# Binder Design Against a DUF469 Family Protein: Substitutions and Their Consequences

The target is a DUF469 family protein from an Acidobacteriota bacterium.

Target sequence: MGMVKSKLKRRLRKKFHLGEFQEFGFDVSVNFKKGNGEIQFDKFWNAFIGEIEKNGLVCGGGGDYNGWQVFVTSERKFASPTSSDKERIRIWLESCFEVENCKVGEFLDAWNDPKWNY

Starting binder: QEVLIYYRVFQGKGREIVKRAAERVLERVKKIAEEYPDYVVTIDSGGKTYTLEEARELLLSSKKSVLFNIVFVKQ

Structure prediction before any mutation:
Amino acid sequence: MGMVKSKLKRRLRKKFHLGEFQEFGFDVSVNFKKGNGEIQFDKFWNAFIGEIEKNGLVCGGGGDYNGWQVFVTSERKFASPTSSDKERIRIWLESCFEVENCKVGEFLDAWNDPKWNY
Amino acid sequence: QEVLIYYRVFQGKGREIVKRAAERVLERVKKIAEEYPDYVVTIDSGGKTYTLEEARELLLSSKKSVLFNIVFVKQ
């Protein structure tokens, strides 16, 4: 049944983000070291958002002083992050003093993945 | 007063695609508010205060970046 979607006219594939118009993204989960104060947390958050946007990416999500979860994808329509983009974010997070550990997920369809339907 | 939890909810500009992730965090905040009725939730963005319902509506309708700072304070 996935093959039927690929036979749709280009306009419909574009409208529904199918085939060549798929957009992928990845989840990022971060656990913070204890003892970080509000000022350090604010600086880290602002730096992370800056790093995401500097690399032509966008994210959404949130969290607290213990950790956060965000979904990261391209800022450009009909584009996806590359494996290099993902690795750059992982390395950046692993270099951060505030981060105890992080998990960078596999690419998933940002529009049509079943996790989004419920 | 005592601050129990400090939350941030962020949604990047112009991309509908990340709204679902931000909304999920706001739903978690709502559940916390229901579990801790003795605490008052304060939601701020850009110098304006929002209720949980107003914050969700802004997240879903906005085409601009949205950042909420959310604090639970015991009365």

All structures and outcomes below are computed rather than measured, and experiments might disagree with them.

## 1. F10S

The starting design served as the first template, and the candidate carried one substitution, F10S, in the binder's first strand. It ranked lower, so the template was kept. F10 had rested its ring against target residues W45, I49 and C59, while its backbone hydrogen-bonded with the backbone of G61. S10 held no steady contact with the target. Elsewhere, the binder's A21 reached W116 and its V18 lost G60. A likely reason is that serine is too small and polar to replace an aromatic ring here.

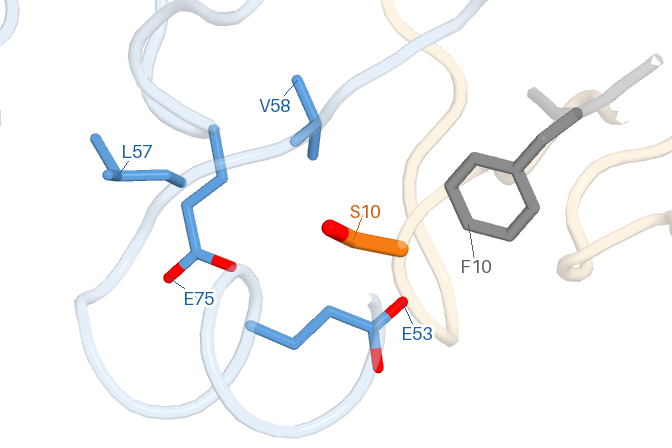
F10S near target residues E53, L57, V58 and E75, with the old binder laid onto the new pose; the old side chain is gray, the new one orange and the target blue. Dashes in these pictures mark polar contacts in a single prediction; some don't hold up in repeat predictions, and the text doesn't count them.

## 2. E16D and A22M

Two substitutions in the binder's first helix, E16D and A22M, made up this candidate. The calculation disfavored it, and neither was carried forward. E16 had lain against target W111, which D16 hardly reached. M22 settled on G60, where A22 had only grazed G60 and G61. The binder's A21 also gained F71, while V18 lost G60. Aspartate is shorter than glutamate, which may explain the weakened W111 contact, but the pair was tested together and the blame cannot be divided.

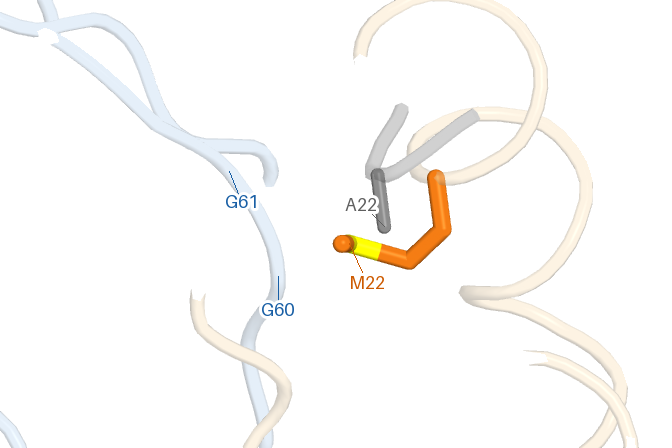
A22M beside target residues G60 and G61.

## 3. F10T and R20N

This candidate combined F10T in the first strand with R20N in the first helix. It ranked far lower, and the template stayed unchanged. T10 still touched target W45 and I49 and kept the backbone hydrogen bond with G61, but it lost C59. R20 had used its side chain to hydrogen-bond to the backbone of W111 and had rested on W116; N20 held nothing steadily. The binder's K13 and S65 gained contacts with E53, while Y6 lost F41 and I17 lost E23 and T73. Asparagine is shorter than arginine and uncharged, so it probably could not replace R20, though F10T may share the cost.

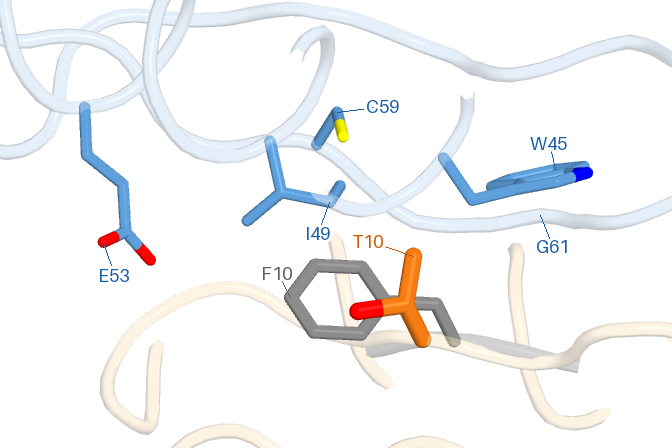
F10T with target residues W45, I49, E53, C59 and G61.

## 4. R15A and A22E

Here R15A, in the loop before the first helix, was paired with A22E within that helix. The candidate was expected to reduce affinity by a wide margin, and the template was retained. R15 had formed a salt bridge with target E23, touched V58 and E75, and hydrogen-bonded through its side chain to the backbone of S74 and R76. A15 made no steady contact, and neither did E22. The whole pose shifted: the binder's Y7 lost D64, and R8 lost both its salt bridge with D42 and its backbone hydrogen bond with G63. Alanine has neither the length nor the charge to do R15's work, a probable factor, although A22E was not tested separately.

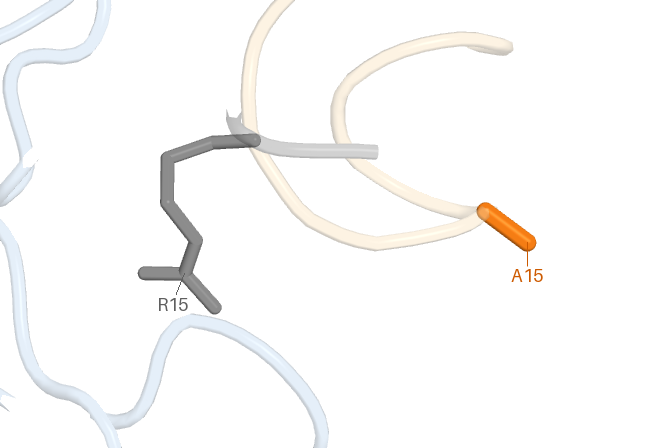
R15A, with the old binder laid onto the new pose; no target residue is close enough to be drawn.

## 5. R20M and V25L

Both substitutions, R20M and V25L, fell in the first helix. The candidate ranked lower and was set aside. M20 merely brushed target A110, giving up R20's side-chain hydrogen bond to the backbone of W111 and its contact with W116. L25 still touched G61 and G62, just as V25 had. Farther off, the binder's Y7 lost D64 and I17 lost E23 and T73. Methionine carries no charge and cannot replace arginine's hydrogen bond, which may account for part of the drop.

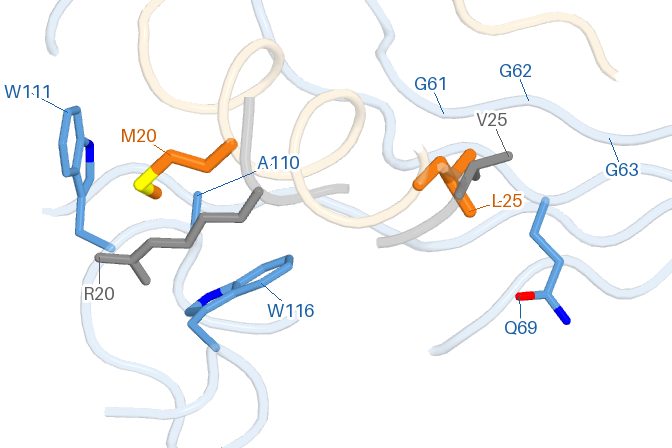
V25L and R20M near target residues G61, G62, G63, Q69, A110, W111 and W116.

## 6. Y6F, K13R and R28K

Three substitutions were combined: Y6F in the first strand, K13R in the loop and R28K in the first helix. The candidate ranked level with the template, which was kept. F6 touched target F41 and Y65 as Y6 had. R13 formed a salt bridge with E75, where K13 had only skimmed V58. K28 lost R28's faint touch on Q69. The side chain of the binder's R20 exchanged its hydrogen bond to the backbone of W111 for bonds to the A110 backbone and to N117; A21 gained G60 and Y7 lost D64. All three substitutions preserved charge or aromatic character, which fits the small net effect.

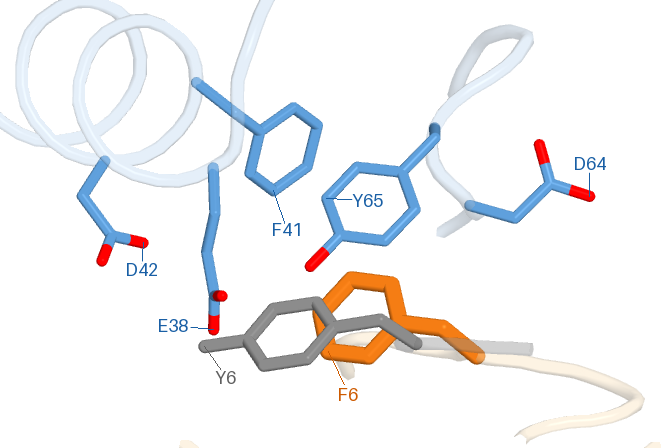
Y6F near target residues E38, F41, D42, D64 and Y65.

## 7. I5L and F10Y

This candidate carried I5L and F10Y, both in the first strand. It ranked higher, so both substitutions entered the new template. Y10 preserved F10's contacts with target W45, I49 and C59 and its backbone bond with G61, and added a hydrogen bond to E53. L5 held nothing steadily, where I5 had grazed D64. The binder's R20 side chain moved its hydrogen bond from the W111 backbone to that of A110, A21 gained G60, and I17 lost E23. Tyrosine kept the aromatic ring while adding a polar group, which may have helped, but the two substitutions were not separated.

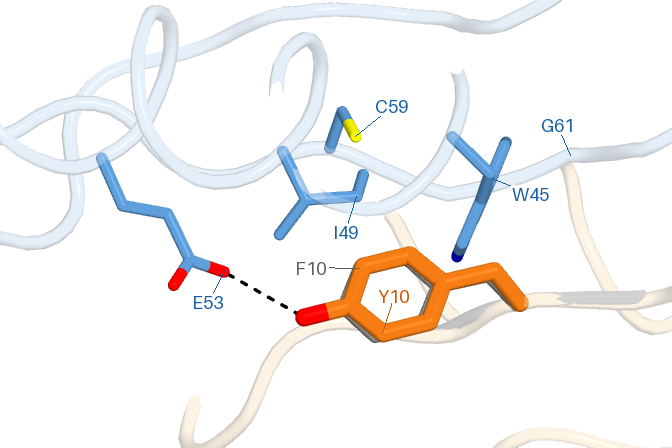
F10Y with target residues W45, I49, E53, C59 and G61.

## 8. R8E, K13Q and A22P

R8E in the first strand, K13Q in the loop and A22P in the first helix were tried together. The calculation strongly disfavored this candidate, and none of them was kept. The model could not place the binder reliably, so there were no new contacts to compare. In the template, R8 had formed a salt bridge with target D42, touched F41 and W45, and paired its backbone with that of G63. K13 had lightly touched V58, and A22 had done the same with G60 and G61. Glutamate at position 8 would set a negative charge near D42, a plausible source of trouble, though the other two may have contributed.

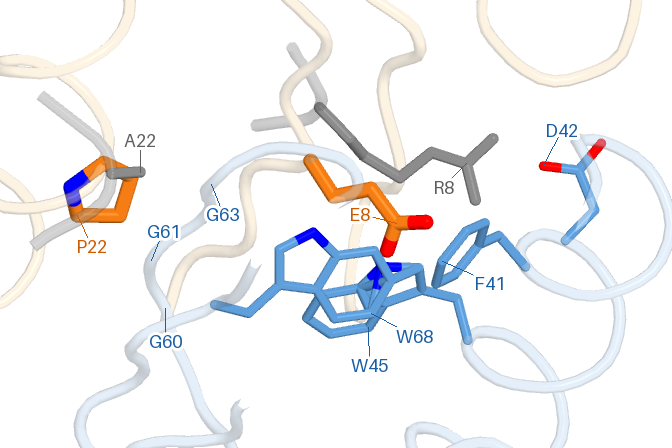
R8E and A22P near target residues F41, D42, W45, G60, G61, G63 and W68.

## 9. Y7I, Y10F and L67P

The candidate joined Y7I and Y10F in the first strand to L67P in the fourth. It ranked far lower, leaving the template as it was. I7 lost Y7's contact with target D64. F10 kept W45, I49 and C59 but lost the hydrogen bond to E53 and the backbone bond with G61. P67 no longer touched W45, as L67 had. Elsewhere, the binder's R24 came near the like charge of K115, I17 lost T73 and A21 lost G60. Losing the nonpolar contact between position 67 and W45 may have hurt, but the three changes cannot be untangled.

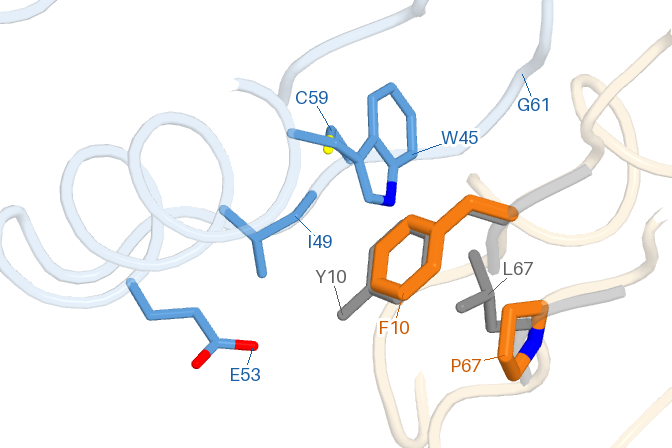
Y10F and L67P, with target residues W45, I49, E53, C59 and G61.

## 10. G12Y, R15L and V18I

Two loop substitutions, G12Y and R15L, were joined by V18I in the first helix. The candidate was expected to reduce affinity greatly, and nothing was carried forward. Y12 touched target V58 but lost G12's backbone hydrogen bond with C59. L15 rested on W111, giving up the salt bridge with E23, the contacts with V58, E75 and K77, and the side-chain hydrogen bonds to the backbone of S74 and R76. I18 only skimmed G60, F71 and T73, whereas V18 had sat on V58 and C59. The binder's K13 gained E75; I17 exchanged T73 for W116; R20 lost its bond to the A110 backbone, and A21 lost G60. Leucine cannot pair with the charge of E23, a likely part of the loss.

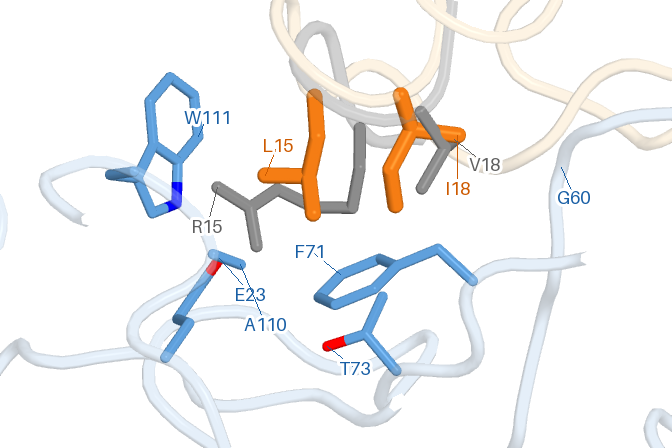
R15L and V18I, with the old binder laid onto the new pose, near target residues E23, G60, F71, T73, A110 and W111.

## 11. L67I

A single substitution in the fourth strand, L67I, defined this candidate. It ranked about even with the template, which did not change. I67 rested on target W45 just as L67 had. The two side chains are similar in size and both nonpolar, which fits the near-identical result.

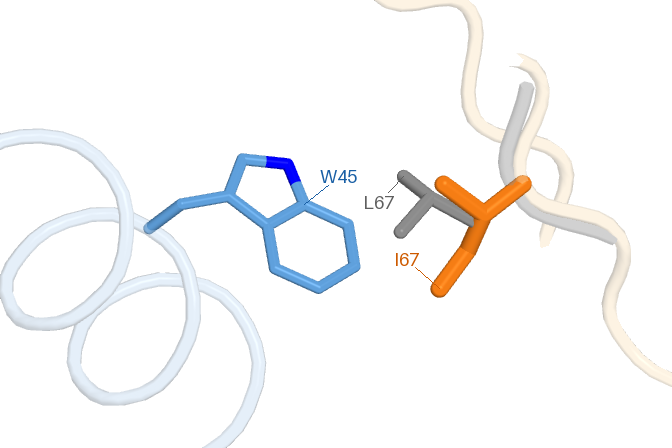
L67I beside target residue W45.

## 12. R20V and A21N

Neighboring residues in the first helix were replaced here, through R20V and A21N. The candidate ranked far below the template, and both were dropped. R20 had hydrogen-bonded through its side chain to the backbone of target A110; V20 found no steady partner. N21 moved from G60 to F71. Valine is short and uncharged, so it probably could not make up for the lost arginine, but A21N may also have contributed.

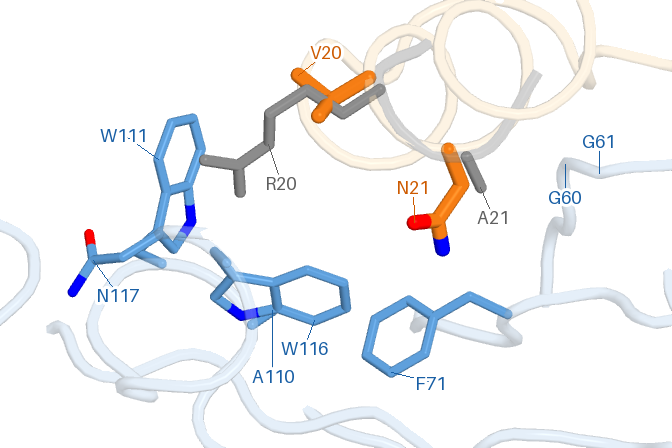
A21N and R20V near target residues G60, G61, F71, A110, W111, W116 and N117.

## 13. Y6M

Y6M was the only substitution, in the first strand. The calculation neither favored nor disfavored it to any clear degree, and Y6 remained in the template. M6 kept the contact with target Y65 that Y6 had made. Both side chains are sizable and can offer nonpolar surface, so an aromatic ring seems not to be essential at this position.

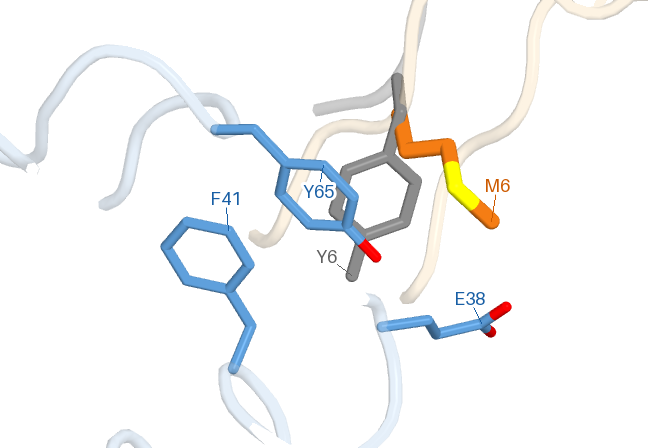
Y6M near target residues E38, F41 and Y65.

## 14. Q11A

This candidate carried Q11A alone, again in the first strand. It was favored by the calculation, and A11 joined the template. Since nothing else was altered, the predicted gain belongs to this substitution. The local contacts do not explain it: Q11 and A11 both only grazed target C59 and G60. The binder's I17 did pick up E23 and F71, but whether that produced the improvement is uncertain.

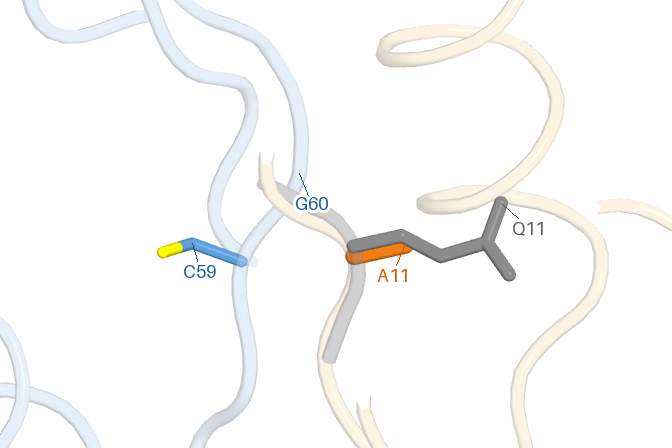
Q11A beside target residues C59 and G60.

## 15. Y7A, R8K and L59I

Y7A and R8K in the first strand were combined with L59I in the second helix. The candidate ranked on a par with the template, and none was adopted. A7 touched target D64, where Y7 had grazed G63. K8 kept the salt bridge with D42, the contacts with F41 and W45, and the backbone bond with G63. Neither L59 nor I59 met the target steadily. Among other binder residues, L5 gained D64, Y6 gained E38 and K13 gained E53, while R15 lost K77 and I17 lost E23 and F71. Lysine's positive charge still suits D42, which agrees with the even result.

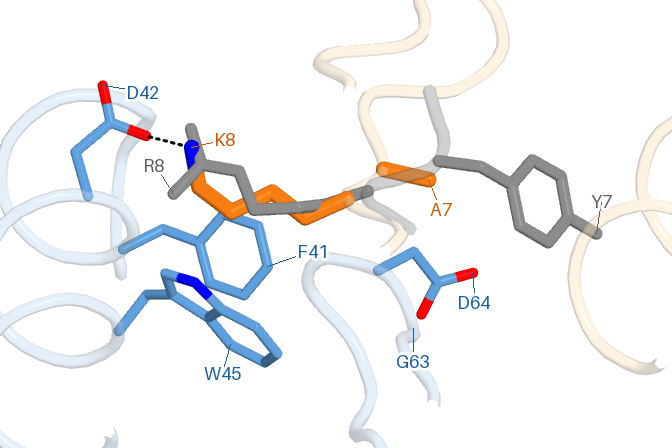
R8K and Y7A near target residues F41, D42, W45, G63 and D64.

## 16. Y10R, E16L and R24M

The candidate brought together Y10R in the first strand and E16L and R24M in the first helix. It ranked far lower, and the template stood. R10 formed a salt bridge with target E53 and kept I49 and the backbone bond with G61, but lost W45 and C59. L16 rested on W111 more firmly than E16 had. M24 touched Y118, replacing R24's contact with N117 and its side-chain hydrogen bond to that residue's backbone. The binder's R15 lost K77, I17 lost E23, and R20 lost its bond to the A110 backbone. A charged chain may be a poor substitute for an aromatic ring beside W45, though three substitutions share the result.

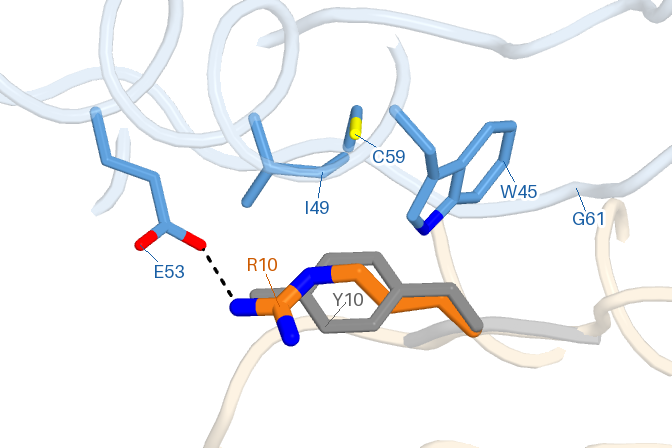
Y10R with target residues W45, I49, E53, C59 and G61.

## 17. Y6K, I17P and A21P

Y6K in the first strand was tested with two prolines in the first helix, I17P and A21P. The candidate ranked higher, and all three entered the template. K6 formed a salt bridge with target E38 and kept Y65, though it lost F41. P17 stayed on A110 and W111 but gave up E23, F71, T73 and W116. P21 left G60 for F71 and W116. The binder's K13 gained E53, V58 and a salt bridge with E75, while R8 lost F41 and R20 lost its bond to the A110 backbone. The new pairing of opposite charges at E38 may have helped, but the contributions were not isolated.

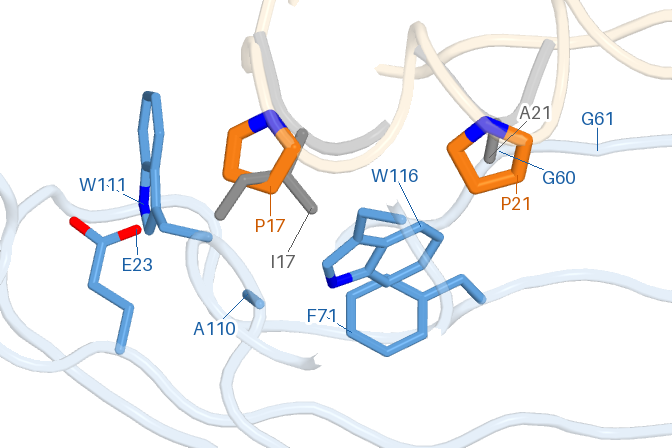
I17P and A21P near target residues E23, G60, G61, F71, A110, W111 and W116.

## 18. Y10F

Y10F was tested alone, in the first strand. The candidate ranked about the same, so Y10 was kept. F10 gave up the hydrogen bond to target E53 but held W45, I49, C59 and the backbone bond with G61. The aromatic ring therefore seems to matter more here than the extra polar group.

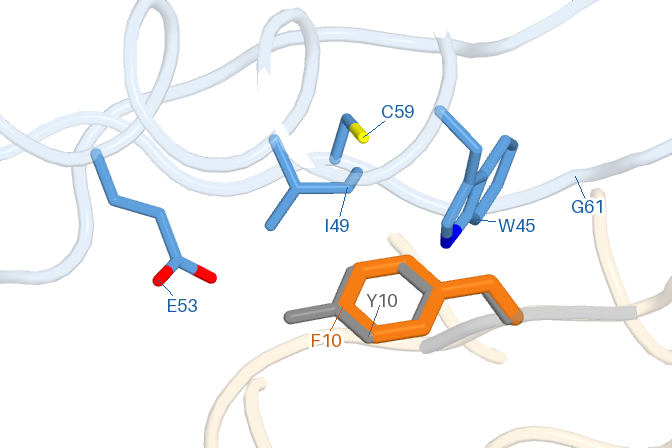
Y10F with target residues W45, I49, E53, C59 and G61.

## 19. R8T, V25A and L67F

This candidate combined R8T in the first strand, V25A in the first helix and L67F in the fourth strand. It was neither clearly favored nor disfavored, and the template was retained. T8 lost the salt bridge with target D42 but kept W45 and the backbone bond with G63. A25 only skimmed G61 and G62, which V25 had touched properly. F67 held W45 and added I49. The binder's L5 gained D64 and Y7 gained G62. The larger aromatic side chain at position 67 may have offset losses elsewhere, though the set does not prove it.

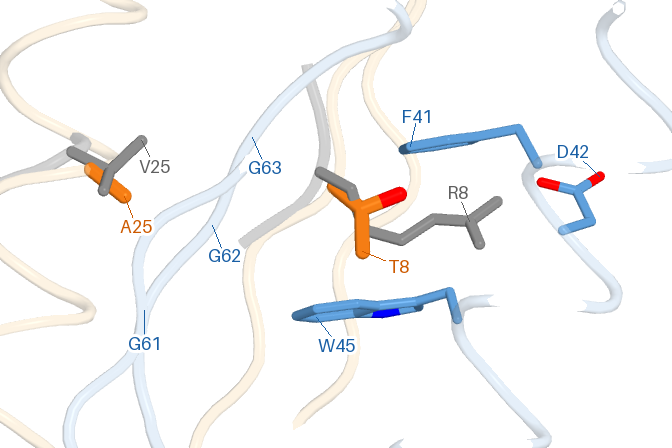
R8T and V25A near target residues F41, D42, W45, G61, G62 and G63.

## The best design

The best design overall was the candidate from trial 17, which differed from the starting binder by I5L, Y6K, F10Y, Q11A, I17P and A21P. It ranked far higher than the start, and its interface was modelled with confidence.

Final binder: QEVLLKYRVYAGKGREPVKRPAERVLERVKKIAEEYPDYVVTIDSGGKTYTLEEARELLLSSKKSVLFNIVFVKQ

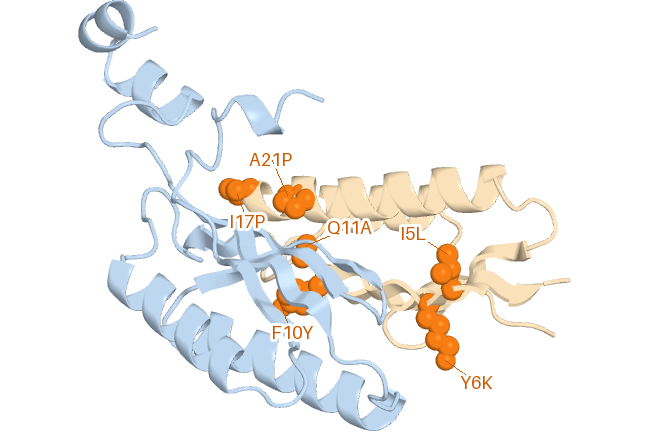
The whole final complex, with the target pale blue, the binder pale orange and the side chains that differ from the start as orange spheres.

## What this target wants from a binder

The predictions favor an aromatic side chain at binder position 10, set against target W45, I49 and C59. Phenylalanine and tyrosine ranked alike when compared directly, so the hydrogen bond to E53 looks optional. Serine alone ranked lower, and threonine and arginine appeared only in candidates that ranked far lower.

Arginine is the safer choice at positions 15 and 20. R15 meets E23 and the backbone around S74 and E75, while R20 lies near W116. Every candidate that replaced either one ranked lower, but always with a second substitution present, so the size of each role remains uncertain.

Position 67 wants a nonpolar side chain against W45: leucine and isoleucine were equivalent, phenylalanine was tolerated, and proline appeared only in a poor combination. Position 8 accepted lysine and threonine within neutral sets, so its salt bridge with D42 seems dispensable; an acid there is best avoided, on suggestive evidence only.

Position 6 is forgiving. Phenylalanine and methionine changed little, and lysine, facing E38, came with an improvement. Alanine at position 11 is the clearest single gain, though its contacts do not explain it. Prolines at 17 and 21 belonged to a favored set, which does not make proline welcome elsewhere in the helix: A22P appeared in a candidate that could not be placed reliably.

In short, the predictions favor keeping the aromatic and nonpolar contacts around W45, keeping the arginines at 15 and 20, and avoiding small polar replacements at position 10.